User: The target is a bacterial DUF4160 domain-containing protein, possibly just one domain of it: MSPTVFRDGEFRFFFFSREESRPHIHVSHPDGEAKFWLSPTVELARNIGLSSQRIKEAERLVETRQQEIIDAWNNHFCG

The starting binder is a nanobody: QVQLVESGGGLVQAGGSLRLSCAASGSISDLSRVGWYRQAPGKQRELVAVIKSSGRTKYADSVEGRSTISSDNAKNTVYLQLSSLKPEDTAVYYCNAKDLFSTPDGGLPEYWGQGTQVTVSS

A model of the two together, with the target as the first chain:
């Protein structure tokens, strides 16, 4: 199950059902997809097809909402 | 493939300053992060500072307040300014970068420079 955490424009940010213990968030866009680690800081983990501009935009959105996303991660996977 | 070439190392007196440069063979806008690591003899390589493509920076505790990392995208170069140098800062300093674009296996390629020696005399 891949619940949407939030959307912004053409970006959709969601959790994947895989069991990686390090908190992370996936993003999809018409141009491609990426993955960001959430802790200890937001860091790009994977990028398939997104331009540097799209990655900068996505990273800023994740950074702005970092704690909200971490809380959602914990609620979804921990309890 | 990205090649990283460090420069600016050398011998400096304690309390002095140095500016290290890392020139990339391609656009640093296509790198997710560029950073500096150092390794003293007999010790493990440790992070010194990193600058992400967003412009955000992170510093190791041992150099926070005494270092500044910055980038010049037009010159494809990342700088590390070190000040108030101490003998324990003596090490080989390596430039490191991660690509912005994943391989088919999903990983971000990582690149290392050859290193530049910094020696701080007391």
């Amino acid at each position: 199950m891949s619940p949407t955490v939030f959307r912004d424009g053409e970006f959709r940010f969601f959790f994947f059902s895989r069991e990686e213990s390090r908190p992370h968030i996936h993003v999809s866009h018409p141009d491609g997809e990426a993955k960001f680690w959430l802790s200890p800081t937001v860091e790009l983990a994977r990028n398939i097809g997104l331009s540097s501009q799209r990655i900068k935009e996505a990273e800023r959105l994740v950074e702005t909402r970092q704690q909200e996303i971490i809380d959602a991660w914990n609620n979804h996977f921990c309890g | 493939q990205v090649q990283l070439v460090e420069s600016g190392g050398g011998l400096v007196q304690a309390g002095g300053s140095l500016r290290l440069s890392c020139a990339a063979s391609g656009s640093i806008s296509d790198l997710s992060r560029v950073g500096w690591y150092r390794q003293a003899p007999g010790k493990q390589r440790e992070l010194v500072a990193v600058i992400k493509s967003s412009g955000r920076t992170k510093y190791a505790d041992s150099v926070e307040g005494r270092s500044t990392i910055s980038s010049d995208n037009a010159k494809n170069t990342v700088y590390l300014q070190l000040s108030s140098l101490k003998p324990e800062d003596t090490a080989v300093y390596y430039c490191n970068a991660k690509d912005l674009f994943s391989t088919p296996d999903g990983g971000l390629p990582e690149y290392w420079g050859q290193g530049t020696q910094v020696t701080v005399s007391s």

Where is the site?

Reply: It spans the target's loop residue Val42, the strand from Glu43 to Ile48, a loop with Leu50 and Ser51, and a helix presenting Ser52, Ile55, Lys56, Glu59, Arg60 and Glu63. Numbering is sequential along each chain, with no antibody scheme. Every structure and binding outcome here comes from computation rather than experiment. The starting nanobody has no reliably modelled position on the target.

User: Round 1 is Phe101Leu, in the binder's CDR3. What happens?

Reply: It is predicted to be tolerated, with little change. An aromatic ring gives way to a smaller aliphatic group, but neither version docks convincingly, so there are no contacts to interpret. The starting design remains the running best.

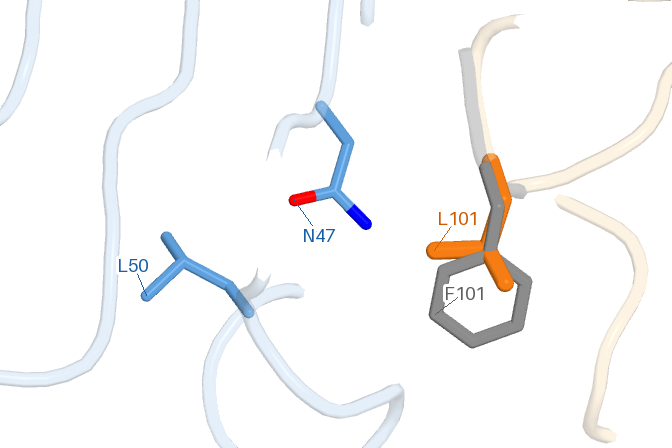
Phe101Leu with target Asn47 and Leu50, showing the old side chain in gray, the new one in orange and target residues in blue. Throughout, dashed lines are the polar contacts of just the one model drawn; the discussion ignores those that don't recur across predictions.

User: And Arg56Thr + Leu108Ile, in CDR2 and CDR3?

Reply: The pair is predicted to be damaging and is dropped. Both new side chains branch close to the backbone, and a positive charge disappears. The placement is still uncertain, so neither mutation can be singled out.

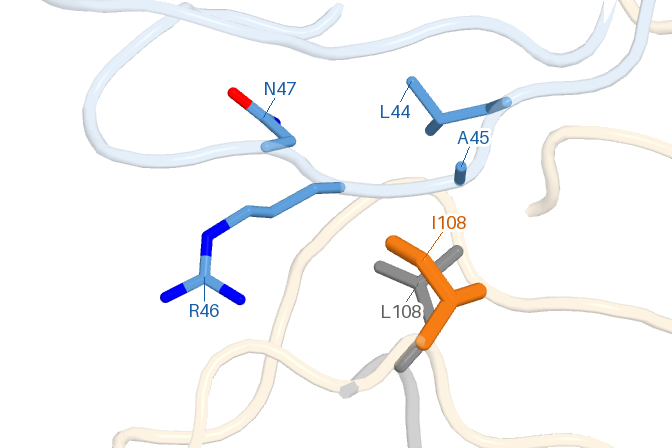
Leu108Ile with target Leu44, Ala45, Arg46 and Asn47.

User: What about Arg56Thr alone?

Reply: This is predicted to be advantageous and becomes the running best. A credible complex now emerges, with binder Thr56 hydrogen-bonding to target Glu63. A short hydroxyl side chain may fit here more easily than a long arginine. The comparison also points to Leu108Ile as the burden in round 2.

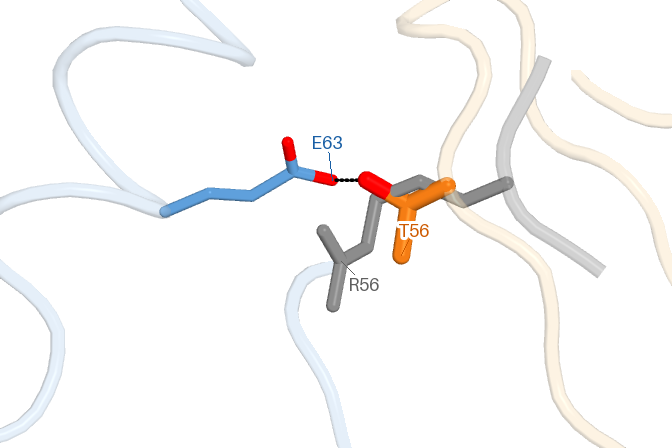
Arg56Thr with target Glu63.

User: How does Ser32Asn, in CDR1, fare?

Reply: It is predicted to be damaging, so Ser32 stays. Asparagine still rests against target Leu44 and adds a hydrogen bond to Glu59, while binder Lys52 gains a salt bridge there. However, binder Ser53 and Ser54 lose their hydrogen bonds to Glu59. The larger amide may disturb how CDR2 meets that glutamate.

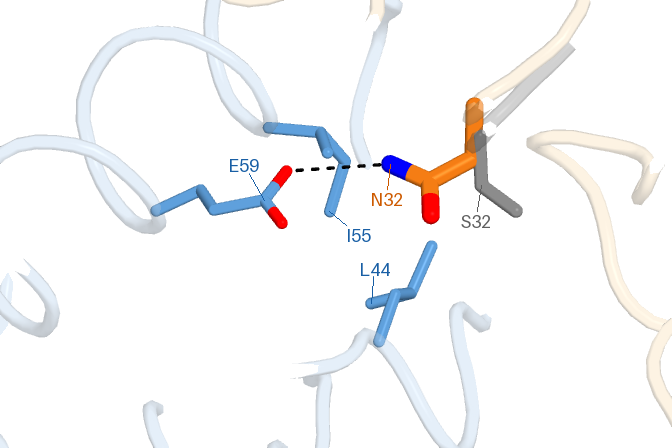
Ser32Asn with target Leu44, Ile55 and Glu59.

User: What does Thr56Met do?

Reply: Methionine is predicted to be damaging and is not kept. It lies against target Glu63 but cannot replace threonine's hydrogen bond. A nonpolar side chain is probably a poor partner for this carboxylate.

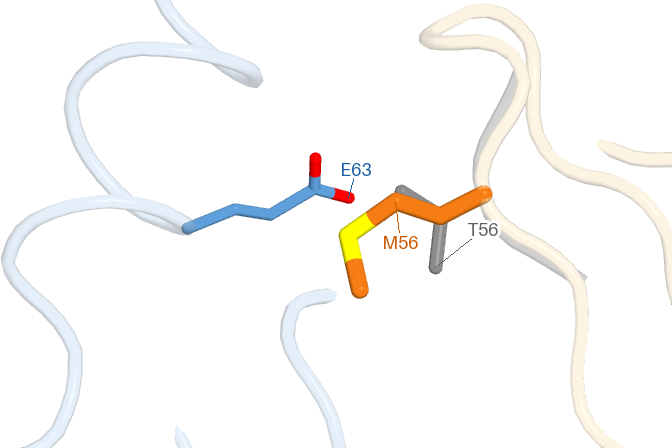
Thr56Met with target Glu63.

User: And Lys52Arg, also in CDR2?

Reply: The swap is predicted to be damaging, and Lys52 remains. Arginine keeps both the hydrogen bond to target Val42's backbone and the salt bridge with Glu63, and adds a hydrogen bond to Thr41. These contacts do not explain the setback.

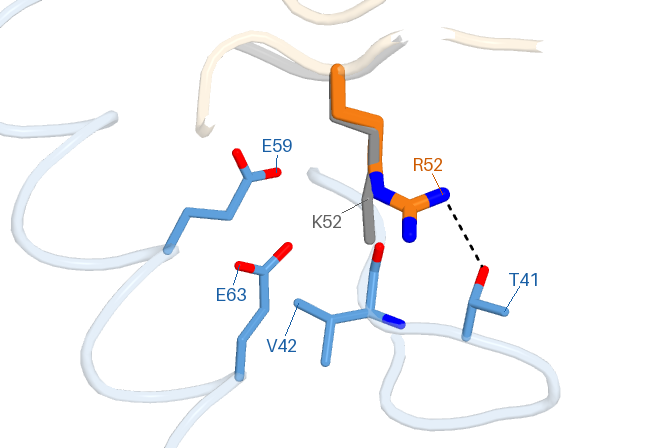
Lys52Arg with target Thr41, Val42, Glu59 and Glu63.

User: Round 7 is Lys58Tyr + Leu100Tyr, in CDR2 and CDR3. What is the result?

Reply: Together they are predicted to be advantageous, and both join the running best. Binder position 58 extends its packing from target Thr41 to Pro40. Position 100 keeps its backbone hydrogen bond to Asn47 and its contact with Ser52 and Ile55, and now reaches Lys56. Binder Phe101 also settles against target Ser51, although Ser53 and Ser54 each lose a hydrogen bond to Glu59. Broader packing may account for the gain, but neither tyrosine can be credited alone.

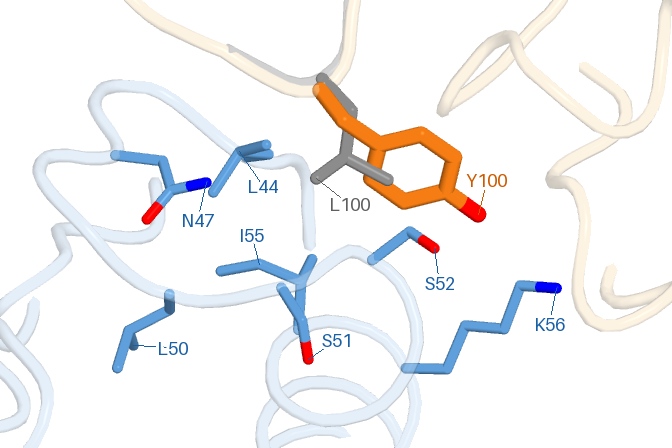
Leu100Tyr with target Asn47, Ser52, Ile55 and Lys56 among its neighbours.

User: What about Phe101Leu + Leu108Pro?

Reply: This combination is predicted to be damaging and is discarded. Binder position 101 trades its packing on target Ser51 for glancing contact with Asn47 and Ser52, while proline still covers Leu44 and Ala45. Binder Ser102 loses its backbone-to-backbone hydrogen bond with Asn47, despite new contacts elsewhere with Glu59. Either mutation could be reshaping CDR3.

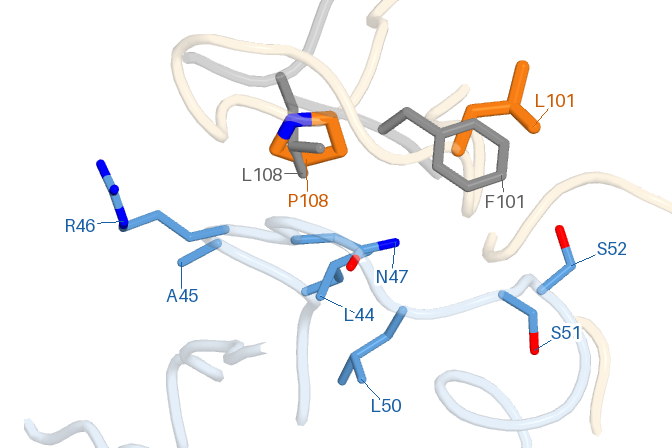
Phe101Leu + Leu108Pro with target Leu44, Ala45, Asn47, Ser51 and Ser52 among their neighbours.

User: And Tyr100Val?

Reply: Valine is predicted to be advantageous and is carried forward. It gives up target Lys56 but retains the Asn47 backbone bond and the packing on Ser52 and Ile55. In CDR1, Asp30 gains a hydrogen bond to target Ser52, while Ser32 and Arg33 pack against Leu44 and Glu43, respectively. The smaller side chain may let that loop approach more closely.

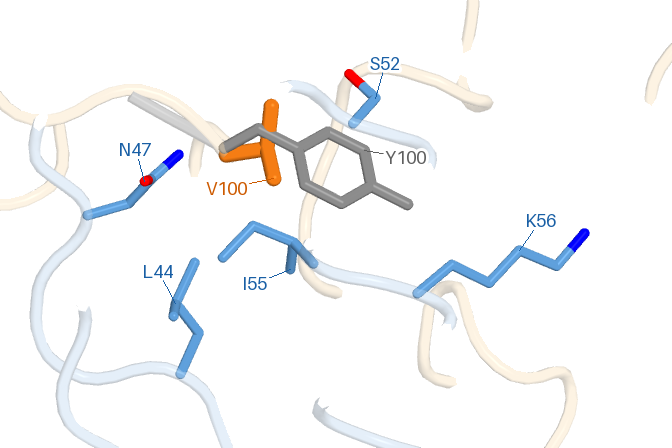
Tyr100Val with target Leu44, Asn47, Ser52, Ile55 and Lys56.

User: How does Thr56Lys compare?

Reply: It is predicted to be tolerated, without a gain, so the running best keeps Thr56. Lysine touches target Glu63 without threonine's hydrogen bond, and binder Lys52 exchanges a hydrogen bond to Thr41 for a salt bridge with Glu59. Positive charge near the glutamates may compensate in a way methionine cannot. Charge alone seems insufficient, given arginine's showing in the starting design.

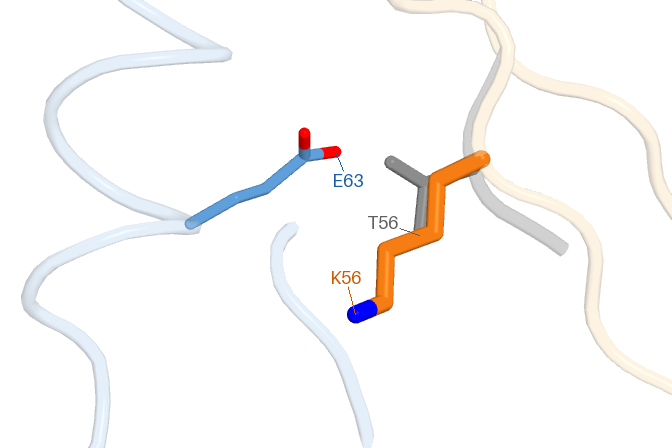
Thr56Lys with target Glu63.

User: What follows from Arg33Tyr, in CDR1?

Reply: The mutation is predicted to be damaging, so Arg33 stays. Tyrosine still leans on target Glu43, but arginine's salt bridge is gone. That suggests the charge pairing matters more than simply covering the glutamate.

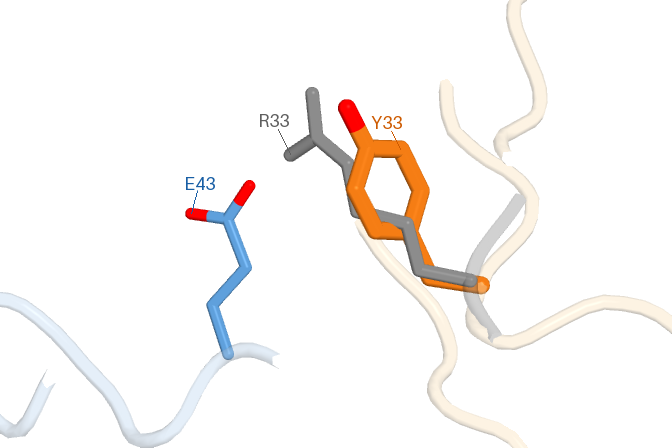
Arg33Tyr with target Glu43.

User: And Asp99Glu + Gly106Gln, both in CDR3?

Reply: They are predicted to be severely damaging, and neither is kept. Position 99 only grazes target Leu44 either way. Position 106 goes from brushing Ala45 and Arg46 to a backbone hydrogen bond with Arg46. Meanwhile, binder Asp30 and Val100 lose target Ser52, and binder Ser53 loses its bond to Glu59. Added bulk or the loss of glycine's flexibility may shift the loop, but the two mutations cannot be separated.

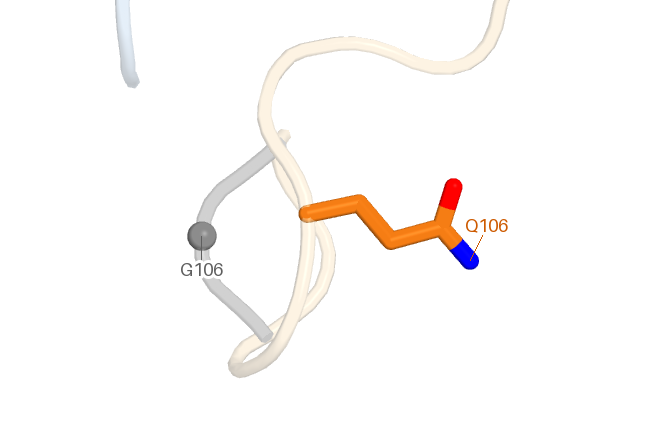
Gly106Gln, with the old binder laid onto the new pose and no target residue close enough to draw.

User: What does Ser54Asp do in CDR2?

Reply: Aspartate is predicted to be damaging and is left out. Serine hydrogen-bonds to target Glu59 and Glu63, whereas its replacement puts a negative charge beside both. Lost bonds and repulsion are the likely causes.

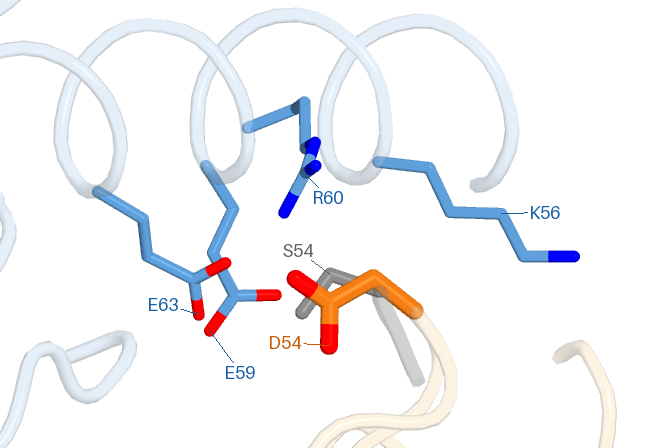
Ser54Asp with target Lys56, Glu59, Arg60 and Glu63.

User: Round 14 is Val100Leu + Leu108Ile. How does it go?

Reply: The pair is predicted to be strongly damaging, leaving the running best unchanged. Position 100 retains target Ser52 but loses Ile55 and the Asn47 backbone bond, while position 108 keeps Leu44 and trades Ala45 for Arg46. Binder Asp105 and Gly106 gain backbone bonds to the strand, but Asp30 and Ser32 lose their contacts, suggesting a rearranged interface. Leu100 makes the missing contacts in an earlier design, and Ile108 also features in round 2, so isoleucine is a suspect, though this round does not isolate it.

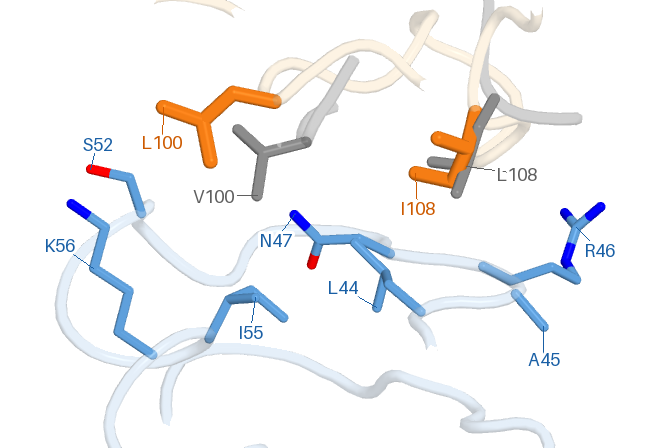
Val100Leu + Leu108Ile with target Leu44, Ala45, Arg46, Asn47, Ser52 and Ile55 among their neighbours.

User: What about Asp99Asn?

Reply: Removing this charge is predicted to be tolerated, with no clear benefit, so Asp99 is retained. Aspartate only skims target Leu44, and asparagine makes no lasting contact. The charge seems to matter little at this peripheral position.

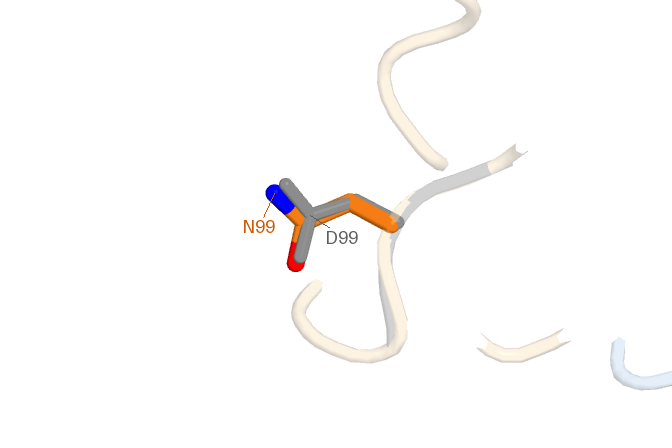
Asp99Asn, with no target residue close enough to draw.

User: And Ser53Phe, in CDR2?

Reply: It is predicted to be damaging, and Ser53 stays. The hydrogen bond to target Glu59 gives way to ring packing on Ser52 and Lys56. Binder Asp30 and Val100 both lose contact with target Ser52, so the ring may be crowding them out.

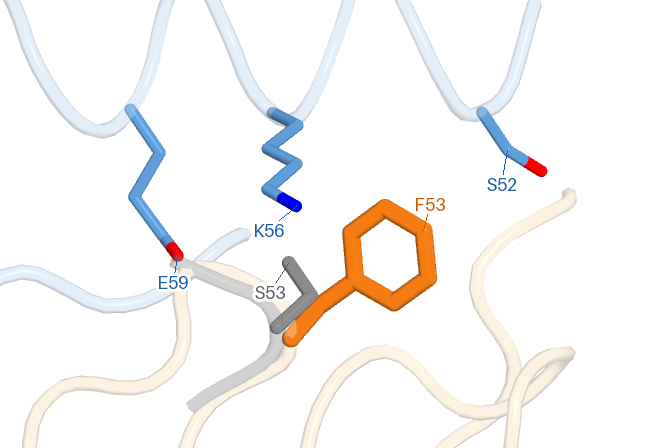
Ser53Phe with target Ser52, Lys56 and Glu59.

User: What comes of Ser54Thr?

Reply: Threonine is predicted to be advantageous and enters the running best. It keeps the hydrogen bond to target Glu63 and extends its packing from Glu59 to Arg60 and Glu63. Binder positions 53 and 54 lose their hydrogen bonds to Glu59, while Lys52 gains a salt bridge with it. That bridge also appears in unsuccessful variants, so the extra methyl group's fit against the helix is the likelier explanation.

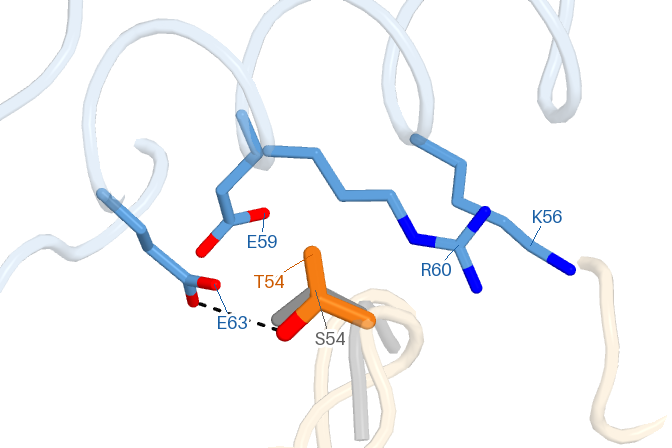
Ser54Thr with target Lys56, Glu59, Arg60 and Glu63.

User: Which design is best overall?

Reply: The one carrying Ser54Thr + Arg56Thr + Lys58Tyr + Leu100Val. It is predicted to be far better than the start, although its modelled interface is only moderately certain.

Its sequence is: QVQLVESGGGLVQAGGSLRLSCAASGSISDLSRVGWYRQAPGKQRELVAVIKSTGTTYYADSVEGRSTISSDNAKNTVYLQLSSLKPEDTAVYYCNAKDVFSTPDGGLPEYWGQGTQVTVSS

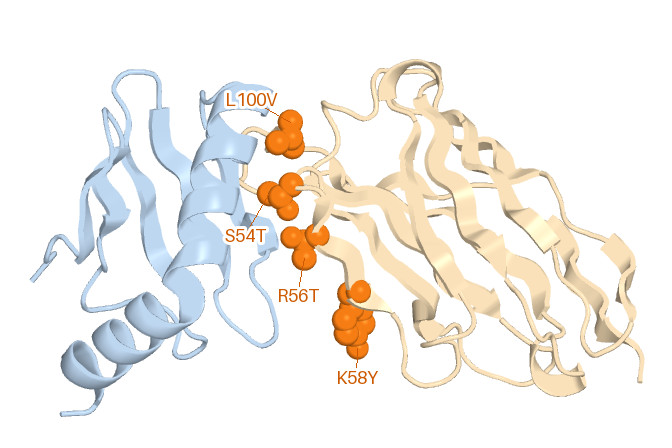
The whole final complex, with the target in pale blue, the binder in pale orange and side chains that differ from the start as orange spheres.

User: So what does this target want from a binder?

Reply: The predictions favor positive charges and small hydroxyl side chains facing its glutamates. Binder Arg33 and Lys98 pair with target Glu43. Binder Lys52, preferred over arginine, bridges Glu59 and Glu63 and bonds to Val42's backbone. Threonines at binder positions 54 and 56 hydrogen-bond to Glu63, with lysine tolerated at 56.

They also favor compact hydrophobic packing and backbone pairing from CDR3. Val100 sits on target Ser52 and Ile55, Phe101 on Ser51, and Leu108 on Leu44 and Ala45, while the backbones of Val100 and Ser102 bond to Asn47. From CDR1, Asp30 bonds to target Ser52 and a small Ser32 rests on Leu44.

On the binder, the predictions argue against negative charge at 54, methionine at 56, losing the charge at 33, and bulkier residues at 32 or 53. Replacing Leu108 or Gly106 also looks risky, though those mutations appear only in pairs. An added contact is a poor bargain when it unsettles those around it.